# Fitting an antibody Fv to a DUF2489 domain-containing protein

The starting design is an antibody Fv that sits on a mostly helical face of a DUF2489 domain-containing protein from Gammaproteobacteria. All structures and binding outcomes here are computed, not measured.

Target: MDRIFTNESELKRYASKAIELAGSLLESDADYLENVLELNSIGNRLVGEVWETEFHVFGVIASDTDHLPTKRVRPLCSATMLEKSDDELREIISSYRTEVSDACRRILSKYQNV

Starting design: VH: QVQLVESGGGLIQPGGSLRLSCAASGFNLRHFSMSWVRQAPGKGLEWVSVISDRGSTSYADSVKGRFTISRDNSKNTLYLQMNSLRAEDTAVYYCARVSLETPSLLYWGQGTLVTVSS VL: QSALTQPPSASGSPGQSVTISCTGTSSDIGGDNYVSWYQQHPGKAPKLMIYEDSERFSGVPDRFSGSKSGNTASLTVSGLQAEDEADYYCSSNIDDSYILVFGGGTKLTVL

Predicted complex (target, then binder):
Amino acid sequence: MDRIFTNESELKRYASKAIELAGSLLESDADYLENVLELNSIGNRLVGEVWETEFHVFGVIASDTDHLPTKRVRPLCSATMLEKSDDELREIISSYRTEVSDACRRILSKYQNV
Amino acid sequence: QVQLVESGGGLIQPGGSLRLSCAASGFNLRHFSMSWVRQAPGKGLEWVSVISDRGSTSYADSVKGRFTISRDNSKNTLYLQMNSLRAEDTAVYYCARVSLETPSLLYWGQGTLVTVSS
Amino acid sequence: QSALTQPPSASGSPGQSVTISCTGTSSDIGGDNYVSWYQQHPGKAPKLMIYEDSERFSGVPDRFSGSKSGNTASLTVSGLQAEDEADYYCSSNIDDSYILVFGGGTKLTVL
């Protein structure tokens, strides 16, 4: 019986992606919201509920940003809407930067080398 | 930008009551534990109280039974109700945002002065 | 509530290093707890410098470092500059809780 859908294989794939995204957030603000939202989704897969885990802050940001356009949605938004949304996103990034950085470092430490 | 602004301090007689407010901006208060810390004139920092994001509270022994910490997430505001005030409660009162991951106080307000004097 | 013990003062010349100690008990610093360090200039609110024993807060220069061994935590300020002249407070949580205790503070003078 082939075990192509084993929990271990999925966990390794999600852990590898989490490491990649955590590294990206530590290096730059490029695609910040998209990377945070993906880490929230991956965190739910890796640890179940993200609260009080290394993924906690991504859940917080996802909750606070659910009204902001992602990269895919931006072309559908007016210039005025994007300006206001980008101002708000900059404030969110500034407000959570320490917690995001700490979470990213914990992810790198926990999931490196399985 | 994270900002915390305390208000409600002033001069009060011993045995009186005051309510301090801490207006938060730049973040949603609902996600965070919040703390009060005080500093008597010319003295060091003294932890007063903390309230969790779920409403659980703790107090320093020196204020237990007289002070009540509370929050109103819809107004993004933290409160400290201070009853049965004593001269030793004279201090600058700071509110602070607690880290999501550790009990560290990441951001502080500028403080509000409470003076308890006859 | 026991206070953490700090020296009341410390001093150093510009460019030198100063270490400020903070001693507690097994219920706080010596337990499974976290030490933080706060800087306060006269008339200003405290500002977080170090948390989780040794992690620098955002914007804090790397000449500030923290460490912990047993019941004692240390803040080291290397390459002293005039703006480092301030009061420094350590803190620890107690018994893996969000209850905090502070040290009495250390006045750092840059000579």

Residues are numbered sequentially along each chain, and the antibody's are labelled heavy or light. CDR-H1 meets target Val60, Ser63, Asp64 and Tyr96. CDR-H3 packs against target Val57 and forms salt bridges to Glu99 and Arg106, while the light chain reaches target Thr98, Asp102 and Arg106. Each trial edits the incumbent, the best design so far.

## 1. Heavy R30Y + heavy R97L + light Y51K

Heavy Arg30 bonds to target Ser63 and Asp64, heavy Arg97 to target Ser95 and Glu99, and light Tyr51 to target Asp102. With all three replaced, the modelled interaction gets much weaker, and no reliable pose emerges. Lost salt bridges may contribute, but the edits cannot be judged separately.

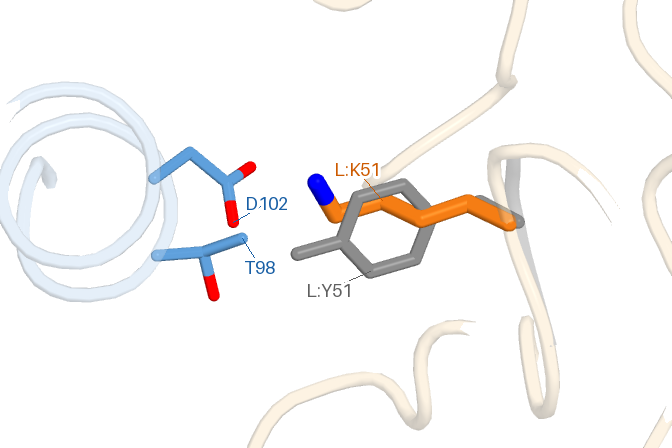
Light Y51K overlaid on the incumbent's pose near target Thr98 and Asp102, with the old side chain gray, the new one orange and target residues blue. In every panel, a dashed line is a polar contact in that particular model; the text counts only contacts that most of the models share.

## 2. Heavy E101R

Heavy Glu101, in CDR-H3, lies against target Arg106 and forms a salt bridge with it. Reversing its charge is predicted to be very harmful. The variant cannot be placed with confidence, but repulsion between the arginines is a plausible cause.

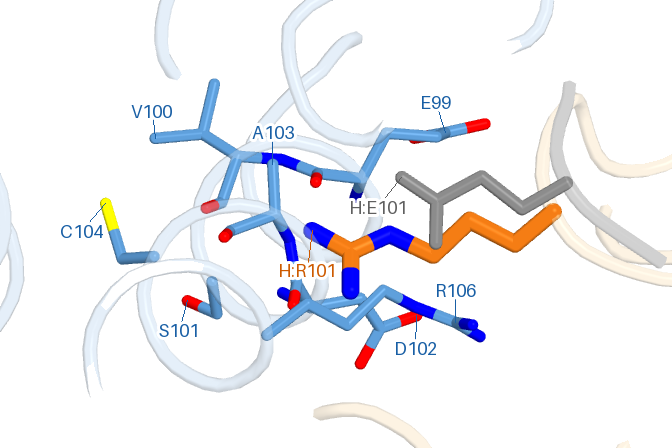
Heavy E101R overlaid on the incumbent's pose near target Glu99, Asp102 and Arg106.

## 3. Heavy Y107H + light Y51G + light E52Q

Heavy Tyr107 grazes target Ser95, light Tyr51 holds target Asp102, and light Glu52 pairs with target Arg106. The combination greatly weakens the modelled interaction and leaves the pose uncertain. Removing a ring and a charge may undermine the light chain's footing.

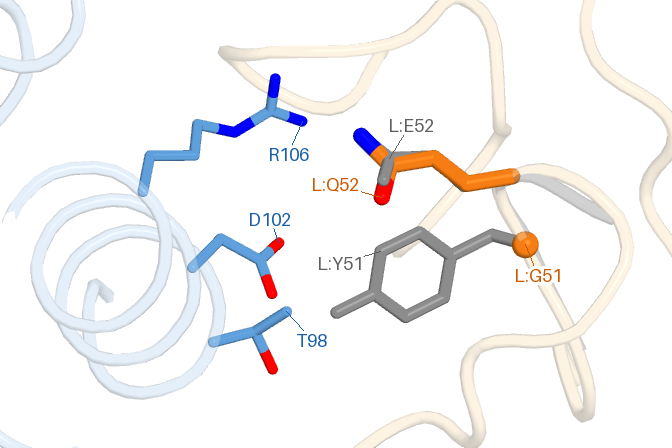
Light Y51G + light E52Q overlaid on the incumbent's pose near target Thr98, Asp102 and Arg106.

## 4. Light Y51R

Light Tyr51, a framework residue, packs against target Asp102 and hydrogen-bonds to it. Arginine here is predicted to be very harmful, and yields no dependable pose. Although it could in principle pair with aspartate, its flexible chain seems a poor substitute for the phenol ring.

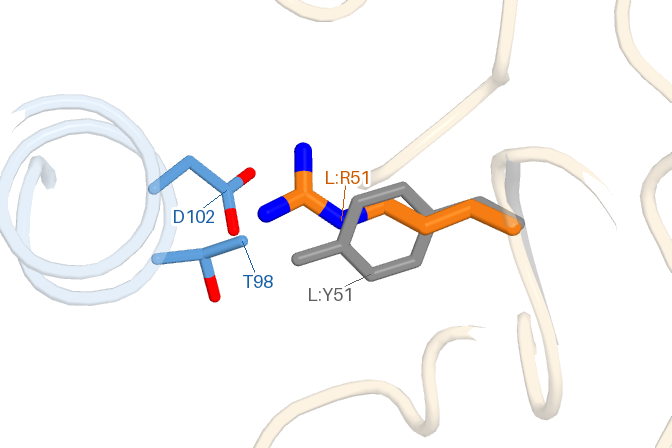
Light Y51R overlaid on the incumbent's pose near target Thr98 and Asp102.

## 5. Heavy S99M

Heavy Ser99, in CDR-H3, only brushes target Glu99. With methionine the modelled interaction gets stronger, and this variant becomes the incumbent.

The methionine merely skims target Thr98 and Glu99, but heavy Leu106 now packs against target Thr98. Heavy Glu101 loses its hold on target Arg106, and heavy Asn28 its packing on target Asp64. The loop may have resettled, though these contacts do not clearly explain the gain.

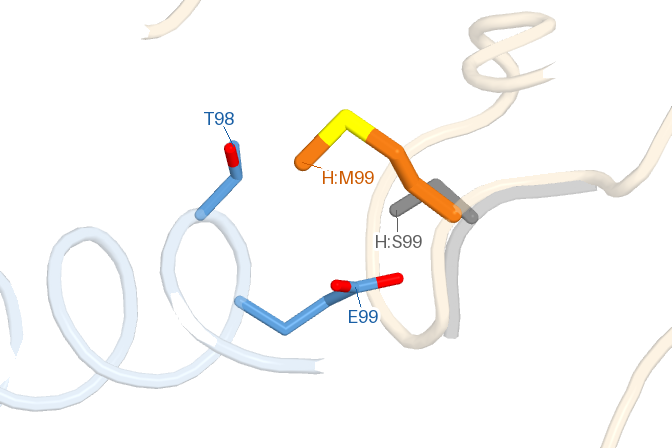
Heavy S99M beside target Thr98 and Glu99.

## 6. Heavy E101F + light E55I + light D96G

Heavy Glu101 now rests on target His56, light Glu55 forms a salt bridge with target Arg105, and light Asp96 has no lasting contact. Together the edits are predicted to be very harmful, and are dropped. With no trustworthy pose, loss of the light-chain salt bridge is only one possible cause.

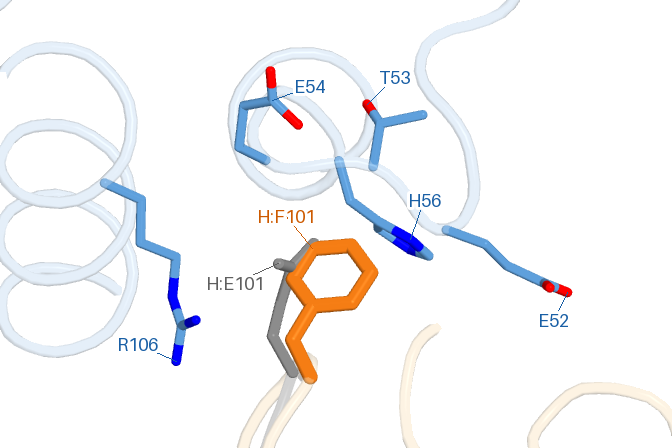
Heavy E101F with target Glu52, Thr53, His56 and Arg106.

## 7. Heavy F27R + heavy F32M + heavy L100F

Heavy Phe27 lightly touches target Ser95 and Tyr96, heavy Phe32 leans on target Tyr96, and heavy Leu100 lies against target Val57 and Glu99. The modelled interaction gets weaker, so the incumbent stays.

All three new side chains meet target Tyr96, and heavy Phe100 also spreads over target His56, Val57, Val60 and Glu99. However, heavy Asn28 and Arg30 lose their bonds to target Asp64, and heavy Asp53 approaches the like-charged target Glu52. These polar costs probably outweigh the added packing.

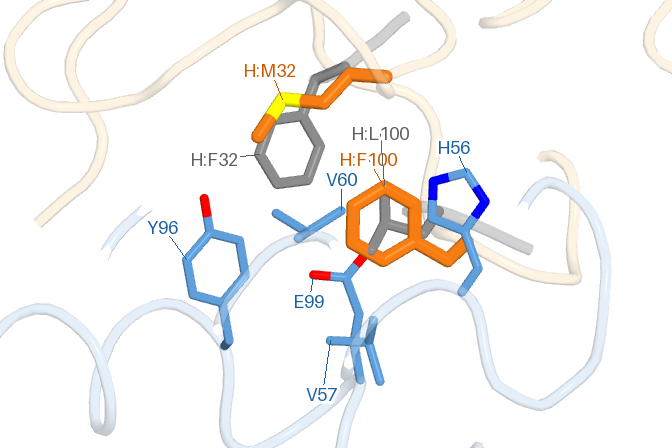
Heavy L100F + heavy F32M with target His56, Val57, Val60, Tyr96 and Glu99.

## 8. Heavy F32H + heavy E101F + light F57I

Heavy Phe32 packs against target Tyr96, heavy Glu101 against target His56, and light Phe57 against target Thr98. The modelled interaction gets much stronger, and all three edits are carried forward.

Heavy His32 keeps the packing on target Tyr96 and adds a hydrogen bond. Heavy Phe101 covers target Glu52, Thr53 and Arg106, and heavy Met99 and Leu100 gain packing, while light Ile57 scarcely reaches target Thr98. A snugger heavy chain is the likely benefit, but no single edit can be credited. Heavy E101F also appears in trial 6, so its companions evidently matter.

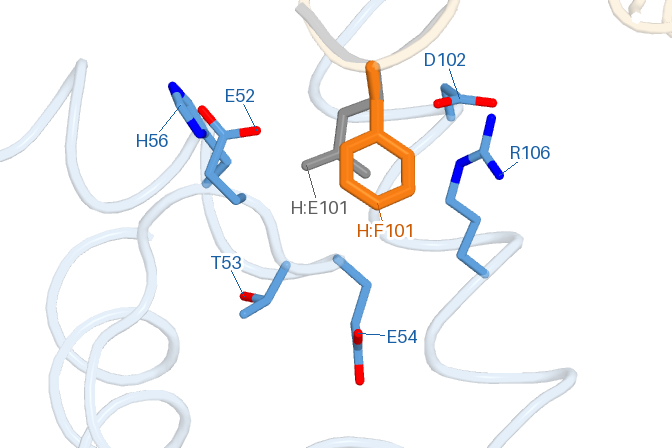
Heavy E101F among target Glu52, Thr53, His56, Asp102 and Arg106.

## 9. Heavy F101I

Heavy Phe101 spans target Arg106 and the target loop residues Glu52 and Thr53. Isoleucine is predicted to be helpful, and joins the incumbent. It retains target Glu52 and Arg106 and trades Thr53 for His56. The smaller, branched side chain may fit better where loop meets helices.

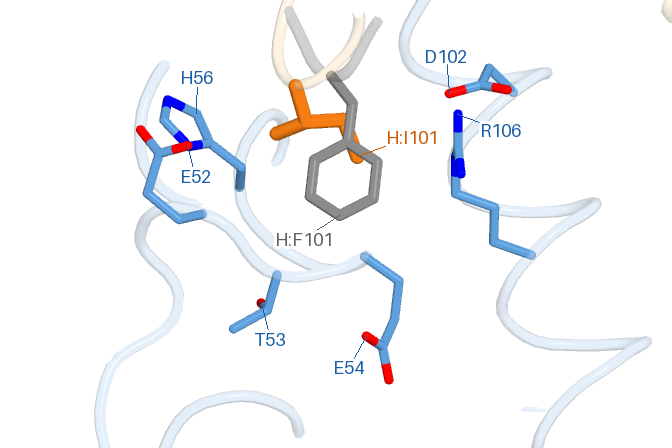
Heavy F101I among target Glu52, Thr53, His56 and Arg106.

## 10. Light Y51W

Light Tyr51 still offers target Asp102 both its ring and its hydroxyl. Tryptophan makes the modelled interaction much weaker. It keeps the packing but not the hydrogen bond; heavy Met99 also loses packing, and light Glu52 its salt bridge to target Arg105. The larger ring probably disturbs its neighbours.

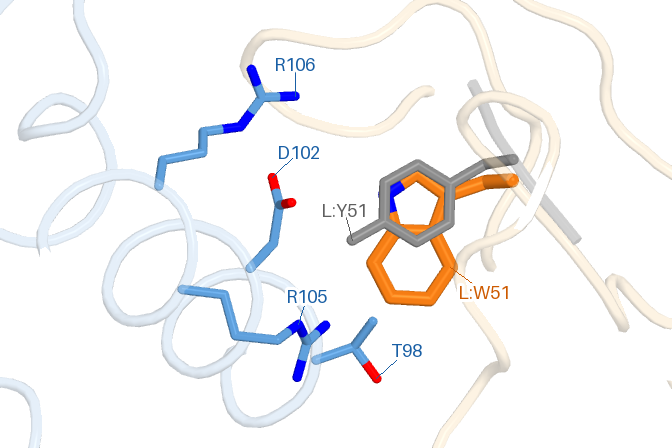
Light Y51W near target Thr98, Asp102, Arg105 and Arg106.

## 11. Heavy R97H

Heavy Arg97 hydrogen-bonds to the backbone and side chain of target Ser95 and forms a salt bridge with target Glu99. The edit is predicted to be harmful. Histidine only grazes target Glu99, and heavy Leu100 slips off target Tyr96. Shorter and mostly neutral, histidine apparently lacks the necessary reach and charge.

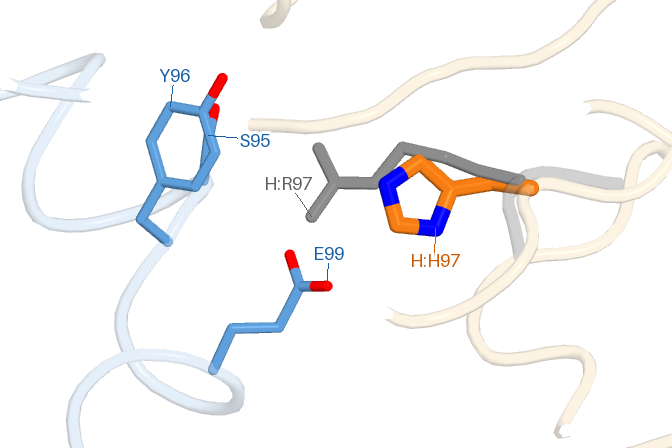
Heavy R97H beside target Ser95, Tyr96 and Glu99.

## 12. Heavy M99R + heavy I101F + light E55T

Heavy Met99 rests on target Glu99 and Asp102, heavy Ile101 on target Glu52, His56 and Arg106, and light Glu55 pairs with target Arg105. A far weaker modelled interaction results, without a credible pose. Restoring phenylalanine undoes trial 9, and the other edits may cost packing and a salt bridge, in unknown proportions.

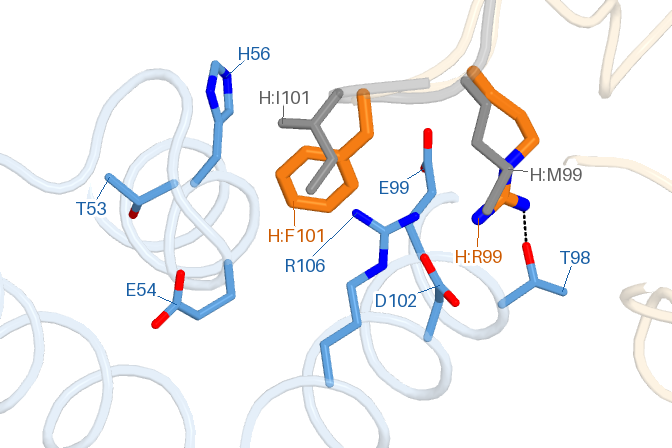
Heavy I101F + heavy M99R with target His56, Glu99, Asp102 and Arg106.

## 13. Light Y51D

This edit replaces light Tyr51, the partner of target Asp102, with a short acid. The modelled interaction gets weaker. Aspartate makes no stable contact, heavy Met99 leaves target Asp102, and the light chain loosens around target Arg105. Loss of the phenol, perhaps with charge repulsion, is the likely cause.

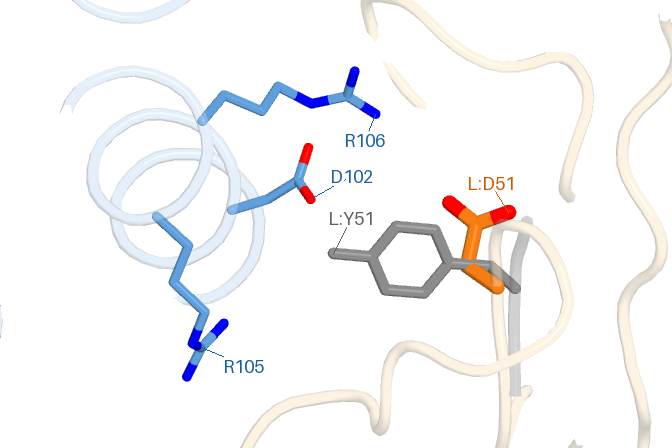
Light Y51D near target Asp102, Arg105 and Arg106.

## 14. Heavy H31T + heavy I101H + light Y51K

Heavy His31 touches target Val60 and hydrogen-bonds to target Asp64. Heavy Ile101 sits among target Glu52, His56 and Arg106, and light Tyr51 engages target Asp102. Replacing them is predicted to be very harmful. The pose is unresolved, so the cause is uncertain, though every other variant lacking this tyrosine also falls behind.

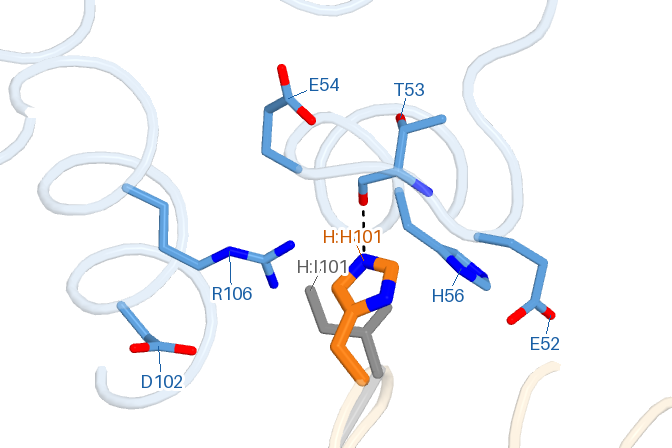
Heavy I101H with target Glu52, His56 and Arg106.

## 15. Heavy G26Y

Heavy Gly26, in CDR-H1, makes glancing contact with target Glu91 and Ser95. Tyrosine is predicted to be harmless but brings no clear gain, so the incumbent stays. The ring packs against target Glu91, a contact perhaps too peripheral to matter.

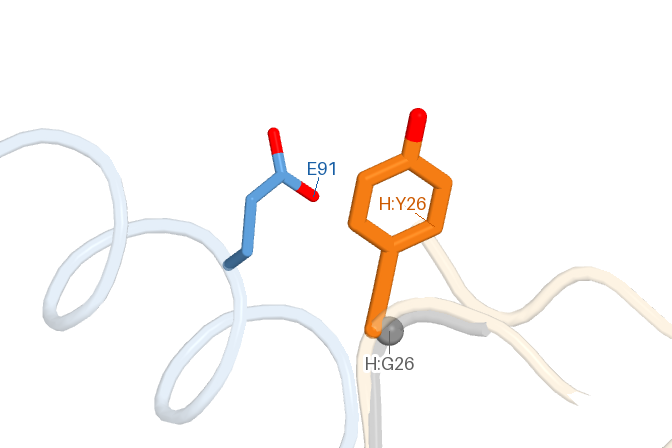
Heavy G26Y beside target Glu91.

## The final design and what the target wants

The best design comes from trial 9 and carries heavy F32H + heavy S99M + heavy E101I + light F57I. Its modelled interaction is much stronger than the starting design's, and its interface is predicted with confidence.

Final design: VH: QVQLVESGGGLIQPGGSLRLSCAASGFNLRHHSMSWVRQAPGKGLEWVSVISDRGSTSYADSVKGRFTISRDNSKNTLYLQMNSLRAEDTAVYYCARVMLITPSLLYWGQGTLVTVSS VL: QSALTQPPSASGSPGQSVTISCTGTSSDIGGDNYVSWYQQHPGKAPKLMIYEDSERISGVPDRFSGSKSGNTASLTVSGLQAEDEADYYCSSNIDDSYILVFGGGTKLTVL

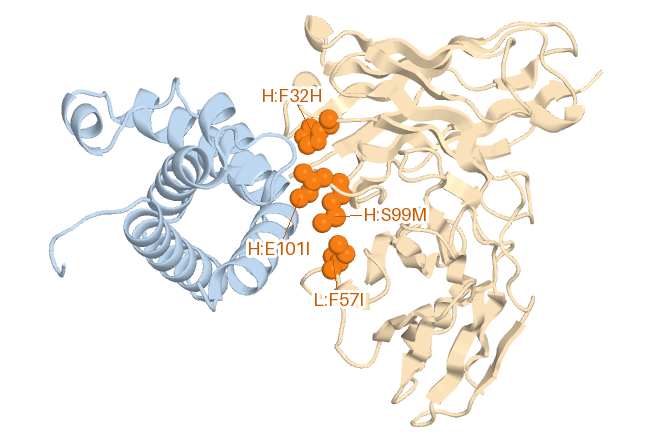
The final complex, with the target pale blue, the antibody pale orange and side chains that differ from the start as orange spheres.

The predictions favor nonpolar packing in CDR-H3: heavy Met99 on target Glu99 and Asp102, heavy Leu100 on target His56, Val57 and Tyr96, and heavy Ile101, in preference to phenylalanine, among target Glu52, His56 and Arg106.

Around this patch they favor specific polar partners, most clearly a long cation at heavy Arg97 for target Ser95 and Glu99, and the phenol of light Tyr51 for target Asp102. Contacts and combined edits give less direct support to heavy His32 for target Tyr96, the hydrogen-bond donors heavy Asn28, Arg30 and His31 for target Asp64, and the acids light Glu52 and Glu55 for target Arg105 and Arg106.

They argue against arginine at heavy position 101, against replacing light Tyr51 or heavy Arg97, and against gaining packing at the expense of the bonds to target Asp64.